An exposed leucine, set among prolines and acidic side chains, marks this site on the target, an acyl carrier protein from Enterobacteriaceae. The binder is a nanobody.

Target sequence: MLDTTEQRIYELIKPWCGRSWLTRRAPELTGETSLNITLKMDPEDTAELLVTLFSEFGLNPDDVDLSVYYPRRRGQEIPLTIDMLVSSVRSGKWLYK

Starting nanobody: DVQLVESGGGLVQAGGSLRLSCAASGFTFSVILAYWGRQAPGKGREWVSGIVVRGGYAAYASSVKGRFTISRDNAKNTLYLQMNNLKPEDTALYYCARFEYDEDDAYVLQYWGQGTQVTVSS

The two are predicted to dock like this:
Amino acid sequence: MLDTTEQRIYELIKPWCGRSWLTRRAPELTGETSLNITLKMDPEDTAELLVTLFSEFGLNPDDVDLSVYYPRRRGQEIPLTIDMLVSSVRSGKWLYK
Amino acid sequence: DVQLVESGGGLVQAGGSLRLSCAASGFTFSVILAYWGRQAPGKGREWVSGIVVRGGYAAYASSVKGRFTISRDNAKNTLYLQMNNLKPEDTALYYCARFEYDEDDAYVLQYWGQGTQVTVSS
């Protein structure tokens, strides 16, 4: 069950989702969907989304260390998931690295 | 590596204005997010304003919205913060920072300046 806050977060993320050229469908979004790994958003898109979302909900985008989610070495990235965004918005601060 | 150097701070009376600059020198990748933070004595760091370079989208902390304006001169690789109607509570060390993106290796780097002092007297 999505509350109004969670629903708004999904609405803000949807425009950044691509469509599969094979299926012509956007991927299904769940709390486990990650911006950097599942959606493969580049860092510019992620930065714009985070600044937009955090400005709407009164969070500080400076608290997010983008280099954790886009590190130099492949395989070391931590997933930046929708659940992380929802939990942080509900708490009123960024809860992660 | 890029080096960020802030300037434009100083002493100003309440109601006054200052314009901060953050000049970048050295090698830069693609700048994705450039922002200002501040730190008052005895307090934690506070985010002030940021600009997403690829769209020019600017965001502001609620405490400065309507009074401060962020802008960037891409040709000079310089970030600005115009601060109007300054208040004593704006007194802080103001620093710039940015995230850069190495497109070839697909990773993000973060850089910080050392800051410039702004003091607003009543």

Every structure and every effect on binding here is a computational prediction, not a measurement. Numbering runs sequentially along each chain and follows no antibody scheme. All changes are to the binder, and each mutant is compared with the parent, the best design so far.

## Mutant 1

Binder Leu33, Phe99 and Tyr101 rest on the target's Val51, Leu66 and Pro43 respectively, and Tyr107 on its Pro71 and Arg72. What would you expect from Leu33Lys, Phe99Tyr, Tyr101Lys and Tyr107Val?

Result: Expect much weaker binding. No reliable pose emerges, perhaps because lysines are costly to bury against nonpolar surface.

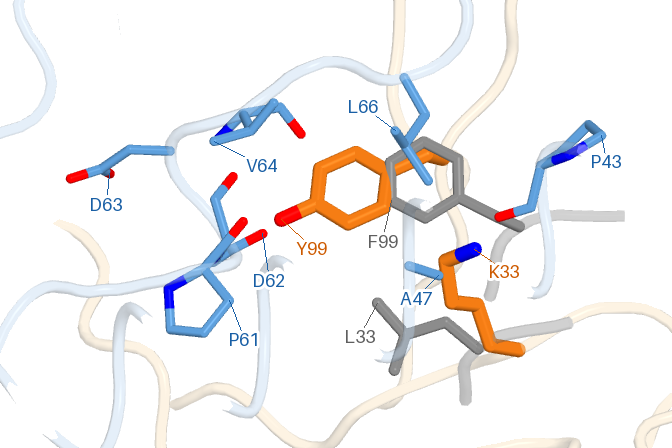
Leu33Lys and Phe99Tyr are overlaid on the parent's pose near target Pro61 and Leu66, with old side chains gray, new ones orange and target residues blue. Here and below, any dashes link polar atoms that lie close in one sampled model; a bond that most other predictions lack is treated as absent in the text.

## Mutant 2

Binder Val52 lies against target Glu48 and Val51, while Ala59 grazes target Val51 and Ser55. Do Val52Asn and Ala59Ser make the modelled binder stickier?

Result: No, it is predicted to be far less sticky, and its placement is uncertain. Both changes add polarity beside target Val51, which may prefer nonpolar neighbours.

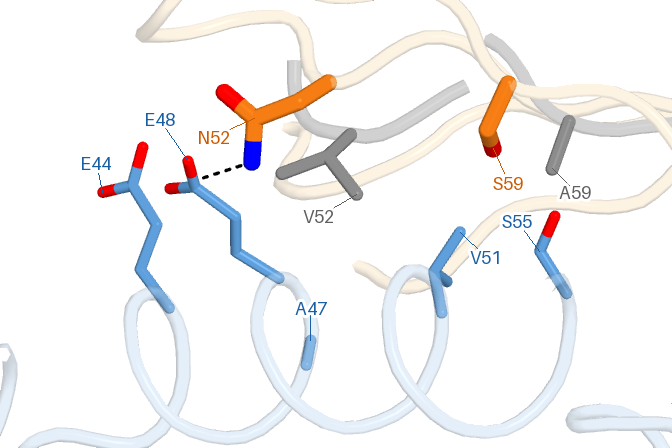
Val52Asn and Ala59Ser appear beside target Glu48, Val51 and Ser55.

## Mutant 3

Binder Arg54 forms salt bridges with target Asp42 and Asp45. Binder Val52 and Tyr57 cover target Val51, and Gln110 skims target Asp65. What do Val52His, Arg54Tyr, Tyr57Ser and Gln110Tyr do to predicted affinity?

Result: They lower it sharply. No convincing complex forms, so lost charge pairing and packing are only plausible causes.

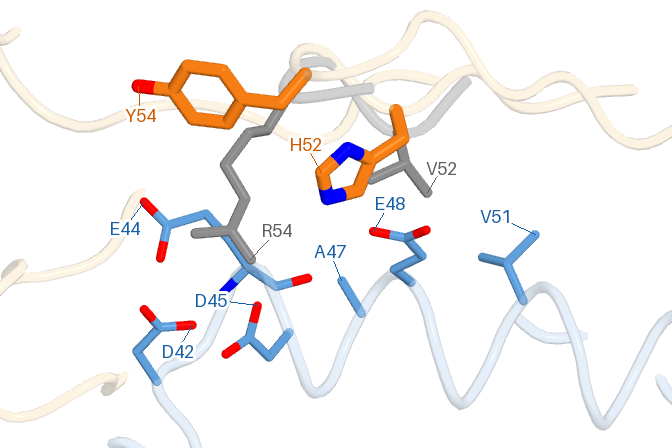
Val52His and Arg54Tyr are overlaid on the parent's pose near target Asp42, Asp45 and Val51.

## Mutant 4

Binder Tyr35 hydrogen-bonds to target Asp62, Ala59 grazes target Val51, and Phe99 and Tyr101 meet target Leu66 and Pro43. Would Tyr35Lys, Ala59Tyr, Phe99Tyr and Tyr101Phe strengthen the modelled grip?

Result: No, predicted binding stays roughly where it was, and the parent is kept. Lys35 pairs with target Asp62, Tyr59 covers target Val51 and Pro61, and Tyr99 hydrogen-bonds to the target's Val64 backbone. Losses elsewhere, including binder Leu33's packing, may cancel these gains.

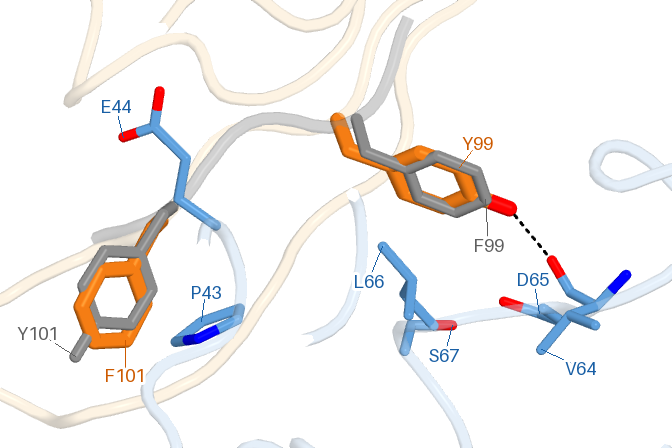
Phe99Tyr and Tyr101Phe appear with target Pro43, Val64 and Leu66.

## Mutant 5

Binder Arg54 pairs with target Asp42 and Asp45, and Phe99 leans on target Leu66. After Arg54Leu and Phe99Ser, does predicted binding go down?

Result: Yes, steeply, and no dependable pose remains. Losing a positive charge beside acids and a ring beside leucine could each contribute.

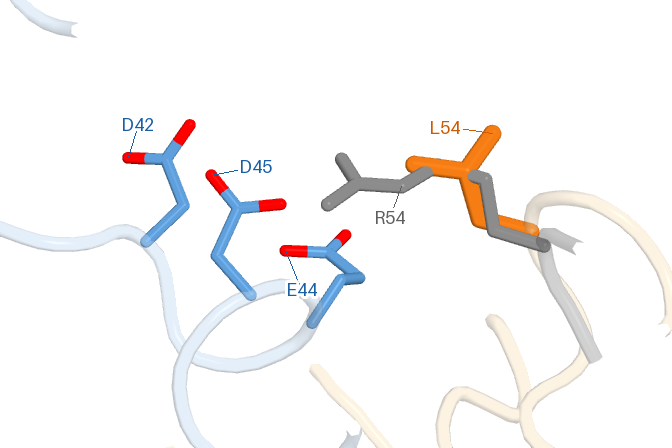
Arg54Leu is shown with target Asp42, Glu44 and Asp45.

## Mutant 6

Binder Tyr57 lies on target Val51 and Thr52, and Phe99 on target Leu66. How do Tyr57Lys and Phe99Trp affect computed binding strength?

Result: It increases greatly, and both changes enter the parent. Trp99 reaches target Ala47 and Pro61 as well as Leu66, while Lys57 only brushes target Glu48 and Thr52. The larger ring probably fills a nonpolar hollow, though the lysine's charge may also help.

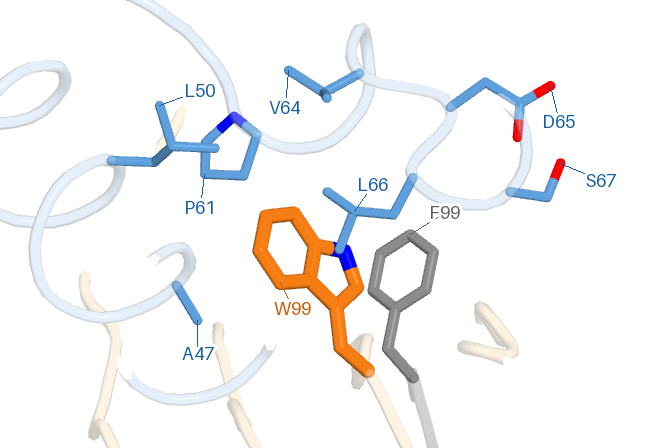
Phe99Trp is shown among target Ala47, Pro61 and Leu66.

## Mutant 7

In the binder's CDR3 loop, Tyr101 sits on target Pro43, and Ala106 lightly touches target Tyr70 and Pro71. What would you expect from Tyr101Val and Ala106Gly?

Result: Expect stronger binding, and both changes carry forward. Val101 still covers target Pro43, and binder Val108 regains a backbone hydrogen bond to target Tyr70 that mutant 6 lacks. Smaller residues may let the loop settle better.

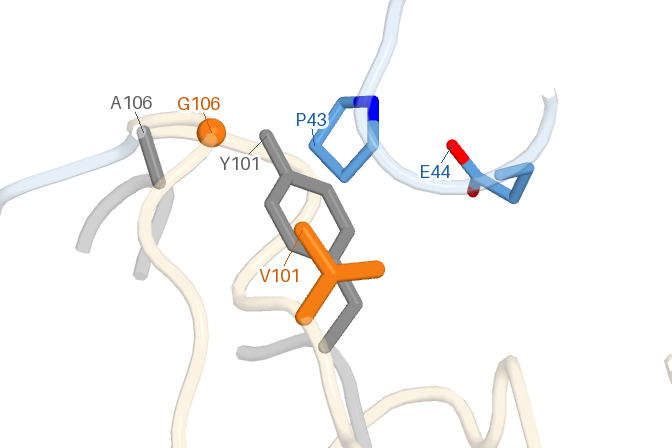
Tyr101Val and Ala106Gly appear with target Pro43 and Glu44.

## Mutant 8

Binder Arg54 pairs with target Asp42, Glu44 and Asp45. Binder Trp99, Val101 and Tyr107 cover target Leu66, Pro43 and Pro71, among others. Do Arg54Leu, Trp99Tyr, Val101Leu and Tyr107His make the modelled binder stickier?

Result: No, it is predicted to be much less sticky. Leu54 finds no lasting partner, and Tyr99 misses target Ala47 and Pro61. These losses seem the likeliest causes, since Leu101 and His107 preserve their packing.

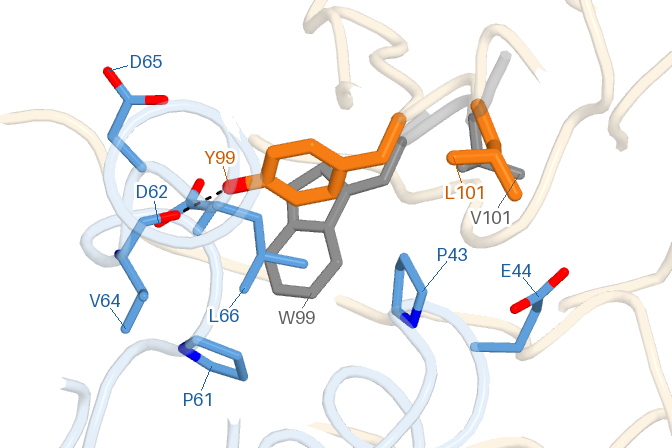
Trp99Tyr and Val101Leu appear with target Pro43, Val64 and Leu66.

## Mutant 9

Binder Trp99 spans target Ala47, Pro61 and Leu66, while Glu103 sits near the like-charged target Glu44. What do Trp99Val and Glu103Phe do to predicted affinity?

Result: They lower it. Val99 scarcely reaches target Leu66, and Phe103 only skims target Glu44. Lost packing apparently outweighs any relief from repulsion.

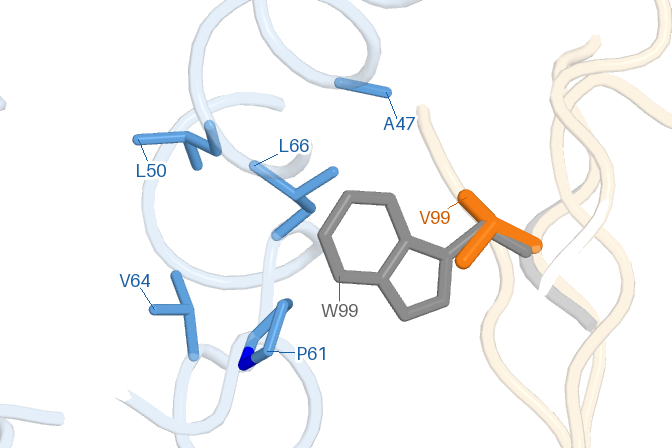
Trp99Val is shown among target Ala47, Pro61 and Leu66.

## Mutant 10

Binder Tyr35 hydrogen-bonds to target Asp62, and in this parent Lys57 forms a salt bridge with target Glu48. Would Tyr35His and Lys57Ser strengthen the modelled grip?

Result: No, the predicted grip weakens. His35 keeps the hydrogen bond, but Ser57 disengages, and binder Arg45 loses its salt bridge to target Asp62. Poorer charge pairing may be responsible.

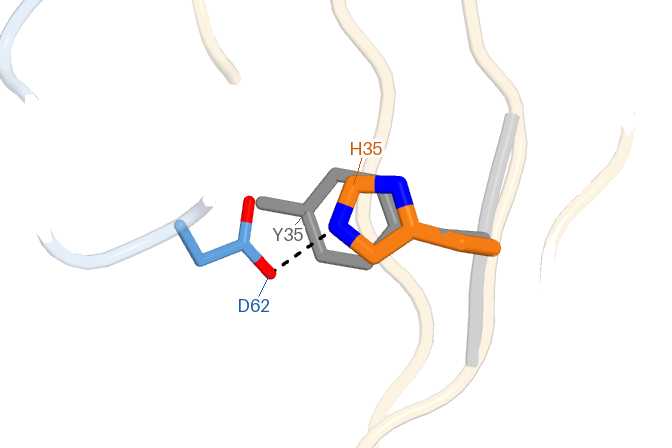
Tyr35His is shown beside target Asp62.

## Mutant 11

Binder Phe29 and Gly55 make no lasting contact, Asp105 grazes target Arg74, and Gln110 grazes target Val64 and Asp65. After Phe29Leu, Gly55Asn, Asp105Glu and Gln110Ser, does predicted binding go down?

Result: No, it goes up, and all four changes join the parent. Asn55 adds a hydrogen bond to target Glu48, while the others touch little or nothing. That bond is a plausible cause, though no mutant isolates it.

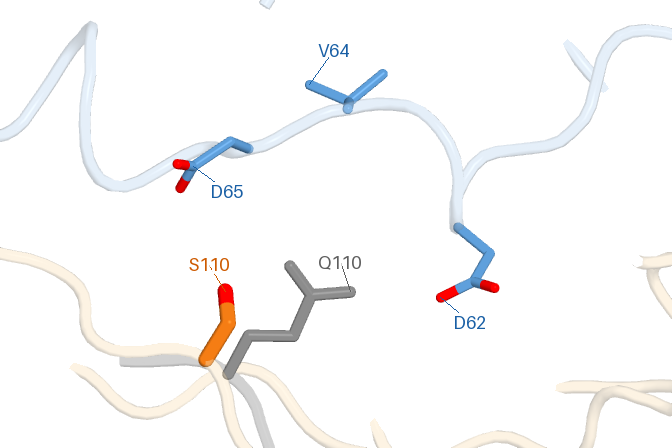
Gln110Ser is shown near target Val64 and Asp65.

## Mutant 12

Binder Ile32 nestles against target Pro43 and Glu44, and Asn55 bonds to target Glu48. How do Ile32His and Asn55Arg affect computed binding strength?

Result: It decreases greatly. His32 hydrogen-bonds to target Glu44, and Arg55 pairs with target Asp45 and Glu48. However, His32 leaves target Pro43, and binder Trp99 leaves target Pro61. The new polar contacts seemingly cannot repay the lost nonpolar fit.

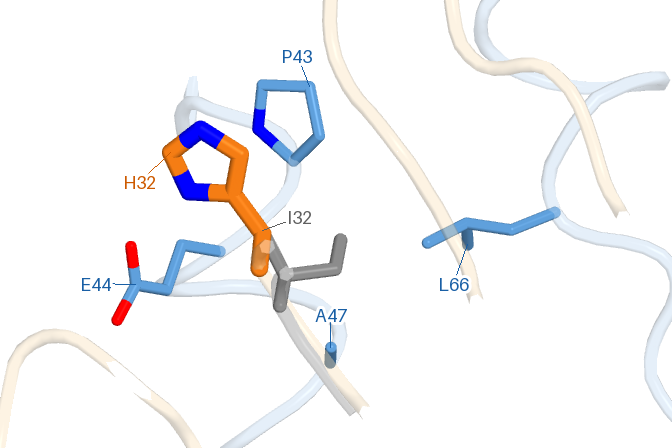
Ile32His is shown beside target Pro43 and Glu44.

## Mutant 13

Binder Arg54 now pairs with target Asp45 and Glu48, and Tyr107 lies on target Pro71 and Arg72. Binder Leu29 and Ala34 have no stable partner on the target. What would you expect from Leu29Phe, Ala34Ser, Arg54Tyr and Tyr107His?

Result: Expect weaker binding. His107 retains its packing, but Tyr54 offers target Glu48 a hydrogen bond and packing without charge, probably a poor trade for salt bridges.

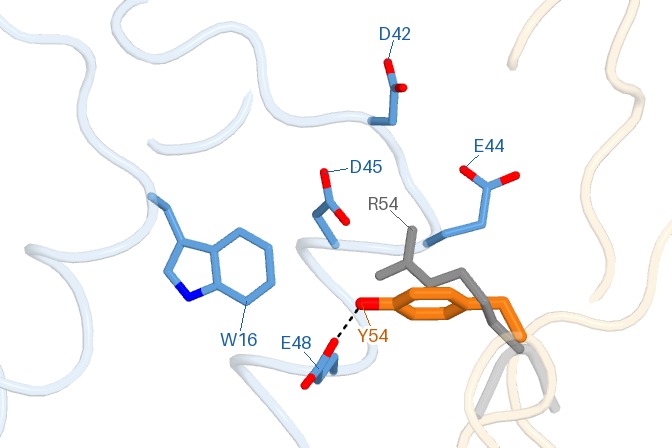
Arg54Tyr is shown near target Asp45 and Glu48.

## Mutant 14

Binder Arg54 engages target Glu44, Asp45 and Glu48, while Tyr107 covers target Pro71 and Arg72. Do Arg54Ser and Tyr107Leu make the modelled binder stickier?

Result: No, it is predicted to be far less sticky. Ser54 falls out of contact, Leu107 misses target Pro71, and binder Val108 loses its backbone bond to target Tyr70. The losses in CDR2 and CDR3 may add up.

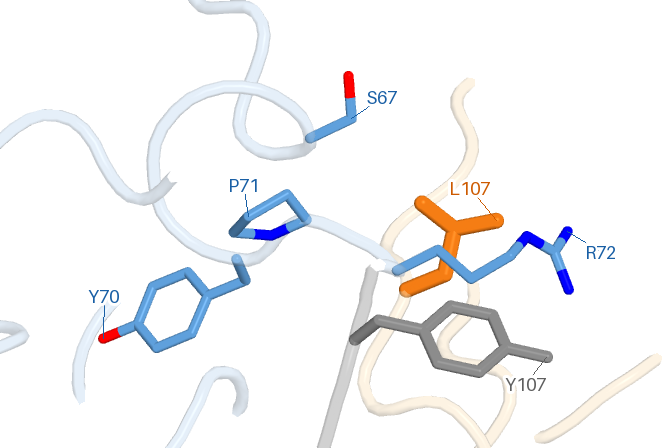
Tyr107Leu is shown with target Tyr70, Pro71 and Arg72.

## Mutant 15

Binder Ile32 rests on target Pro43 and Glu44, and Ser110 just reaches target Asp65. What do Ile32Ser and Ser110Tyr do to predicted affinity?

Result: They lower it drastically, leaving no trustworthy pose. Serine may leave target Pro43 uncovered, or tyrosine may crowd the interface's edge.

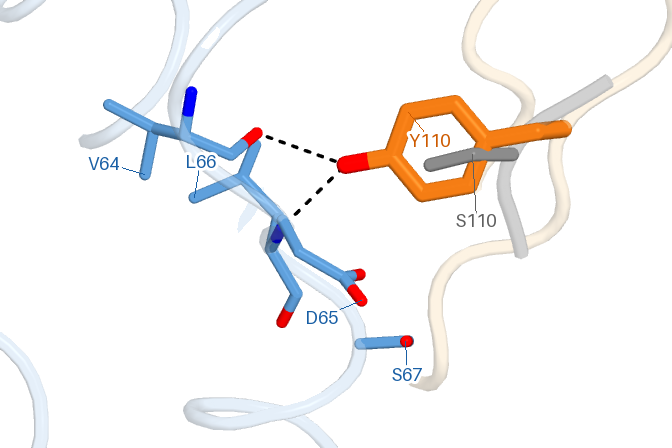
Ser110Tyr is shown near target Asp65 and Leu66.

## Mutant 16

Binder Leu33 touches target Val51, and Tyr35 bonds to target Asp62. Binder Tyr107 covers target Pro71 and Arg72, and binder Leu109 grazes that arginine. Would Leu33Phe, Tyr35Asp, Tyr107Val and Leu109Phe strengthen the modelled grip?

Result: No, the predicted grip weakens severely. The nonpolar replacements keep their contacts, but Asp35 faces target Asp62, which loses binder Arg45 and Tyr95 as partners. Charge repulsion is a likely cause.

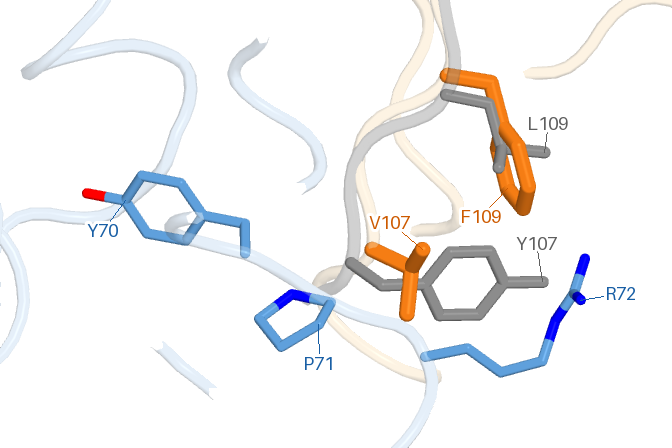
Tyr107Val and Leu109Phe appear with target Pro71 and Arg72.

## Mutant 17

Binder Gly106 brushes target Pro43 and Tyr70, and Tyr107 lies on target Pro71 and Arg72. After Gly106Lys and Tyr107Ile, does predicted binding go down?

Result: Yes, a long way. Ile107 keeps the same partners, but binder Val108 loses its packing and backbone bond with target Tyr70, suggesting that the loop shifts.

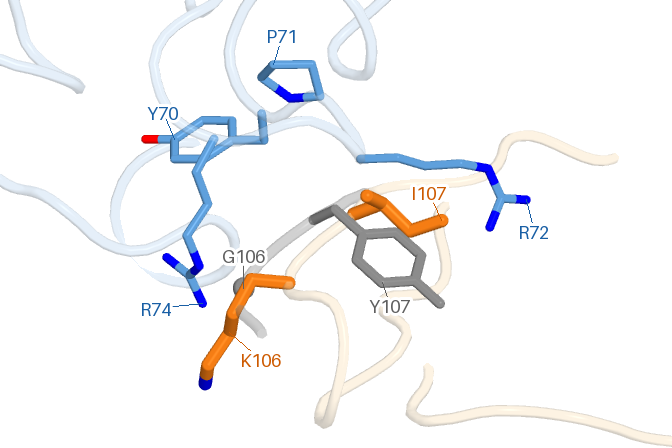
Tyr107Ile and Gly106Lys appear with target Tyr70, Pro71 and Arg72.

## Mutant 18

Binder Arg54 pairs with target Asp45 and Glu48, and Trp99 spans target Ala47, Pro61 and Leu66. Binder Val101 and Val108 share target Pro43, with Val108 also on target Leu66 and Tyr70. How do Arg54Lys, Trp99Phe, Val101Gly and Val108Ala affect computed binding strength?

Result: It decreases greatly. Lys54 pairs only with target Glu44, Phe99 meets only target Leu66, Gly101 loses contact, and Ala108 retains just its backbone bond. Shrinking these side chains together probably hollows out the interface.

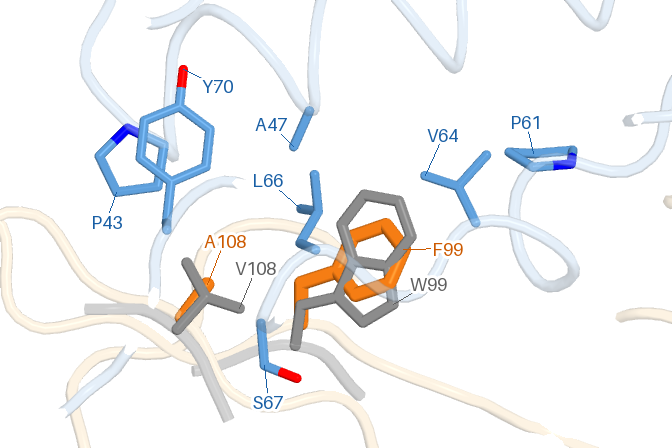
Trp99Phe and Val108Ala appear with target Pro43, Leu66 and Tyr70.

## Mutant 19

Binder Arg54 and Asn55 both engage target Glu48, Gly106 skims target Pro43 and Tyr70, and Tyr107 covers target Pro71 and Arg72. What would you expect from Arg54Trp, Asn55Asp, Gly106Lys and Tyr107Phe?

Result: Expect weaker binding. Trp54 hydrogen-bonds to target Glu48 but forms no salt bridge, and Asp55 brings a like charge beside that glutamate. Phe107 keeps its packing and Lys106 pairs with target Asp42 and Glu44, perhaps softening the loss.

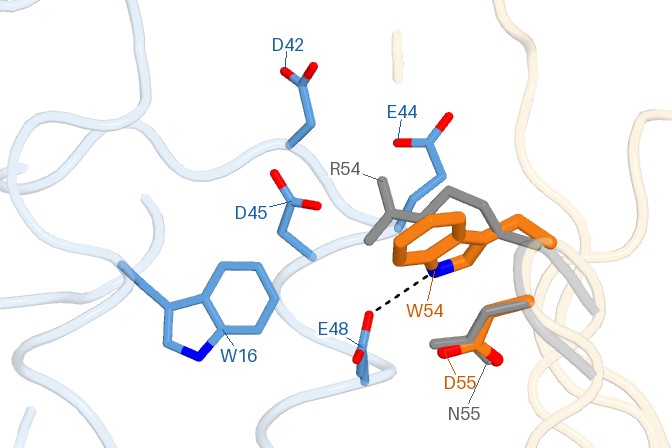
Arg54Trp and Asn55Asp appear near target Asp45 and Glu48.

## Which design comes out best?

Mutant 11 does, with far stronger predicted binding than the start. It carries Phe29Leu, Gly55Asn, Tyr57Lys, Phe99Trp, Tyr101Val, Asp105Glu, Ala106Gly and Gln110Ser.

Final sequence: DVQLVESGGGLVQAGGSLRLSCAASGFTLSVILAYWGRQAPGKGREWVSGIVVRNGKAAYASSVKGRFTISRDNAKNTLYLQMNNLKPEDTALYYCARWEVDEDEGYVLSYWGQGTQVTVSS

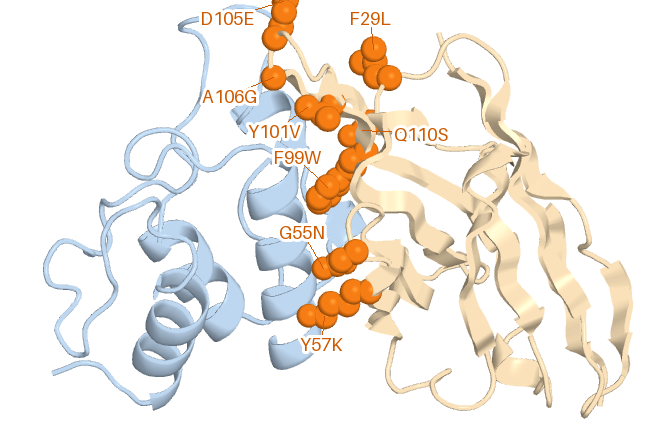
The whole final complex shows the target in pale blue and the binder in pale orange, with side chains that differ from the start as orange spheres.

## What does this target want from a binder?

Because every mutant combines changes, preferences at single positions are inferences. The predictions favor a well-filled nonpolar centre: binder Trp99 across target Ala47, Pro61 and Leu66, binder Ile32, Val101 and Val108 around target Pro43, and binder Leu33 and Val52 against target Val51.

Around that centre, they favor positive charges and hydrogen-bond donors. Binder Arg54 and Asn55 suit the target's acidic stretch at Asp45 and Glu48, with binder Lys57 nearby, while binder Tyr35 and framework Arg45, Tyr95 and Trp112 surround target Asp62. In CDR3, they favor Gly106 and Tyr107, with the tyrosine on target Pro71 and Arg72 and the Val108 backbone bonded to target Tyr70.

The predictions disfavor replacing binder Arg54 or Tyr107, shrinking Trp99, making positions 32, 33 or 52 polar, and placing acids beside target Glu48 or Asp62. They also disfavor gaining salt bridges at the expense of central packing.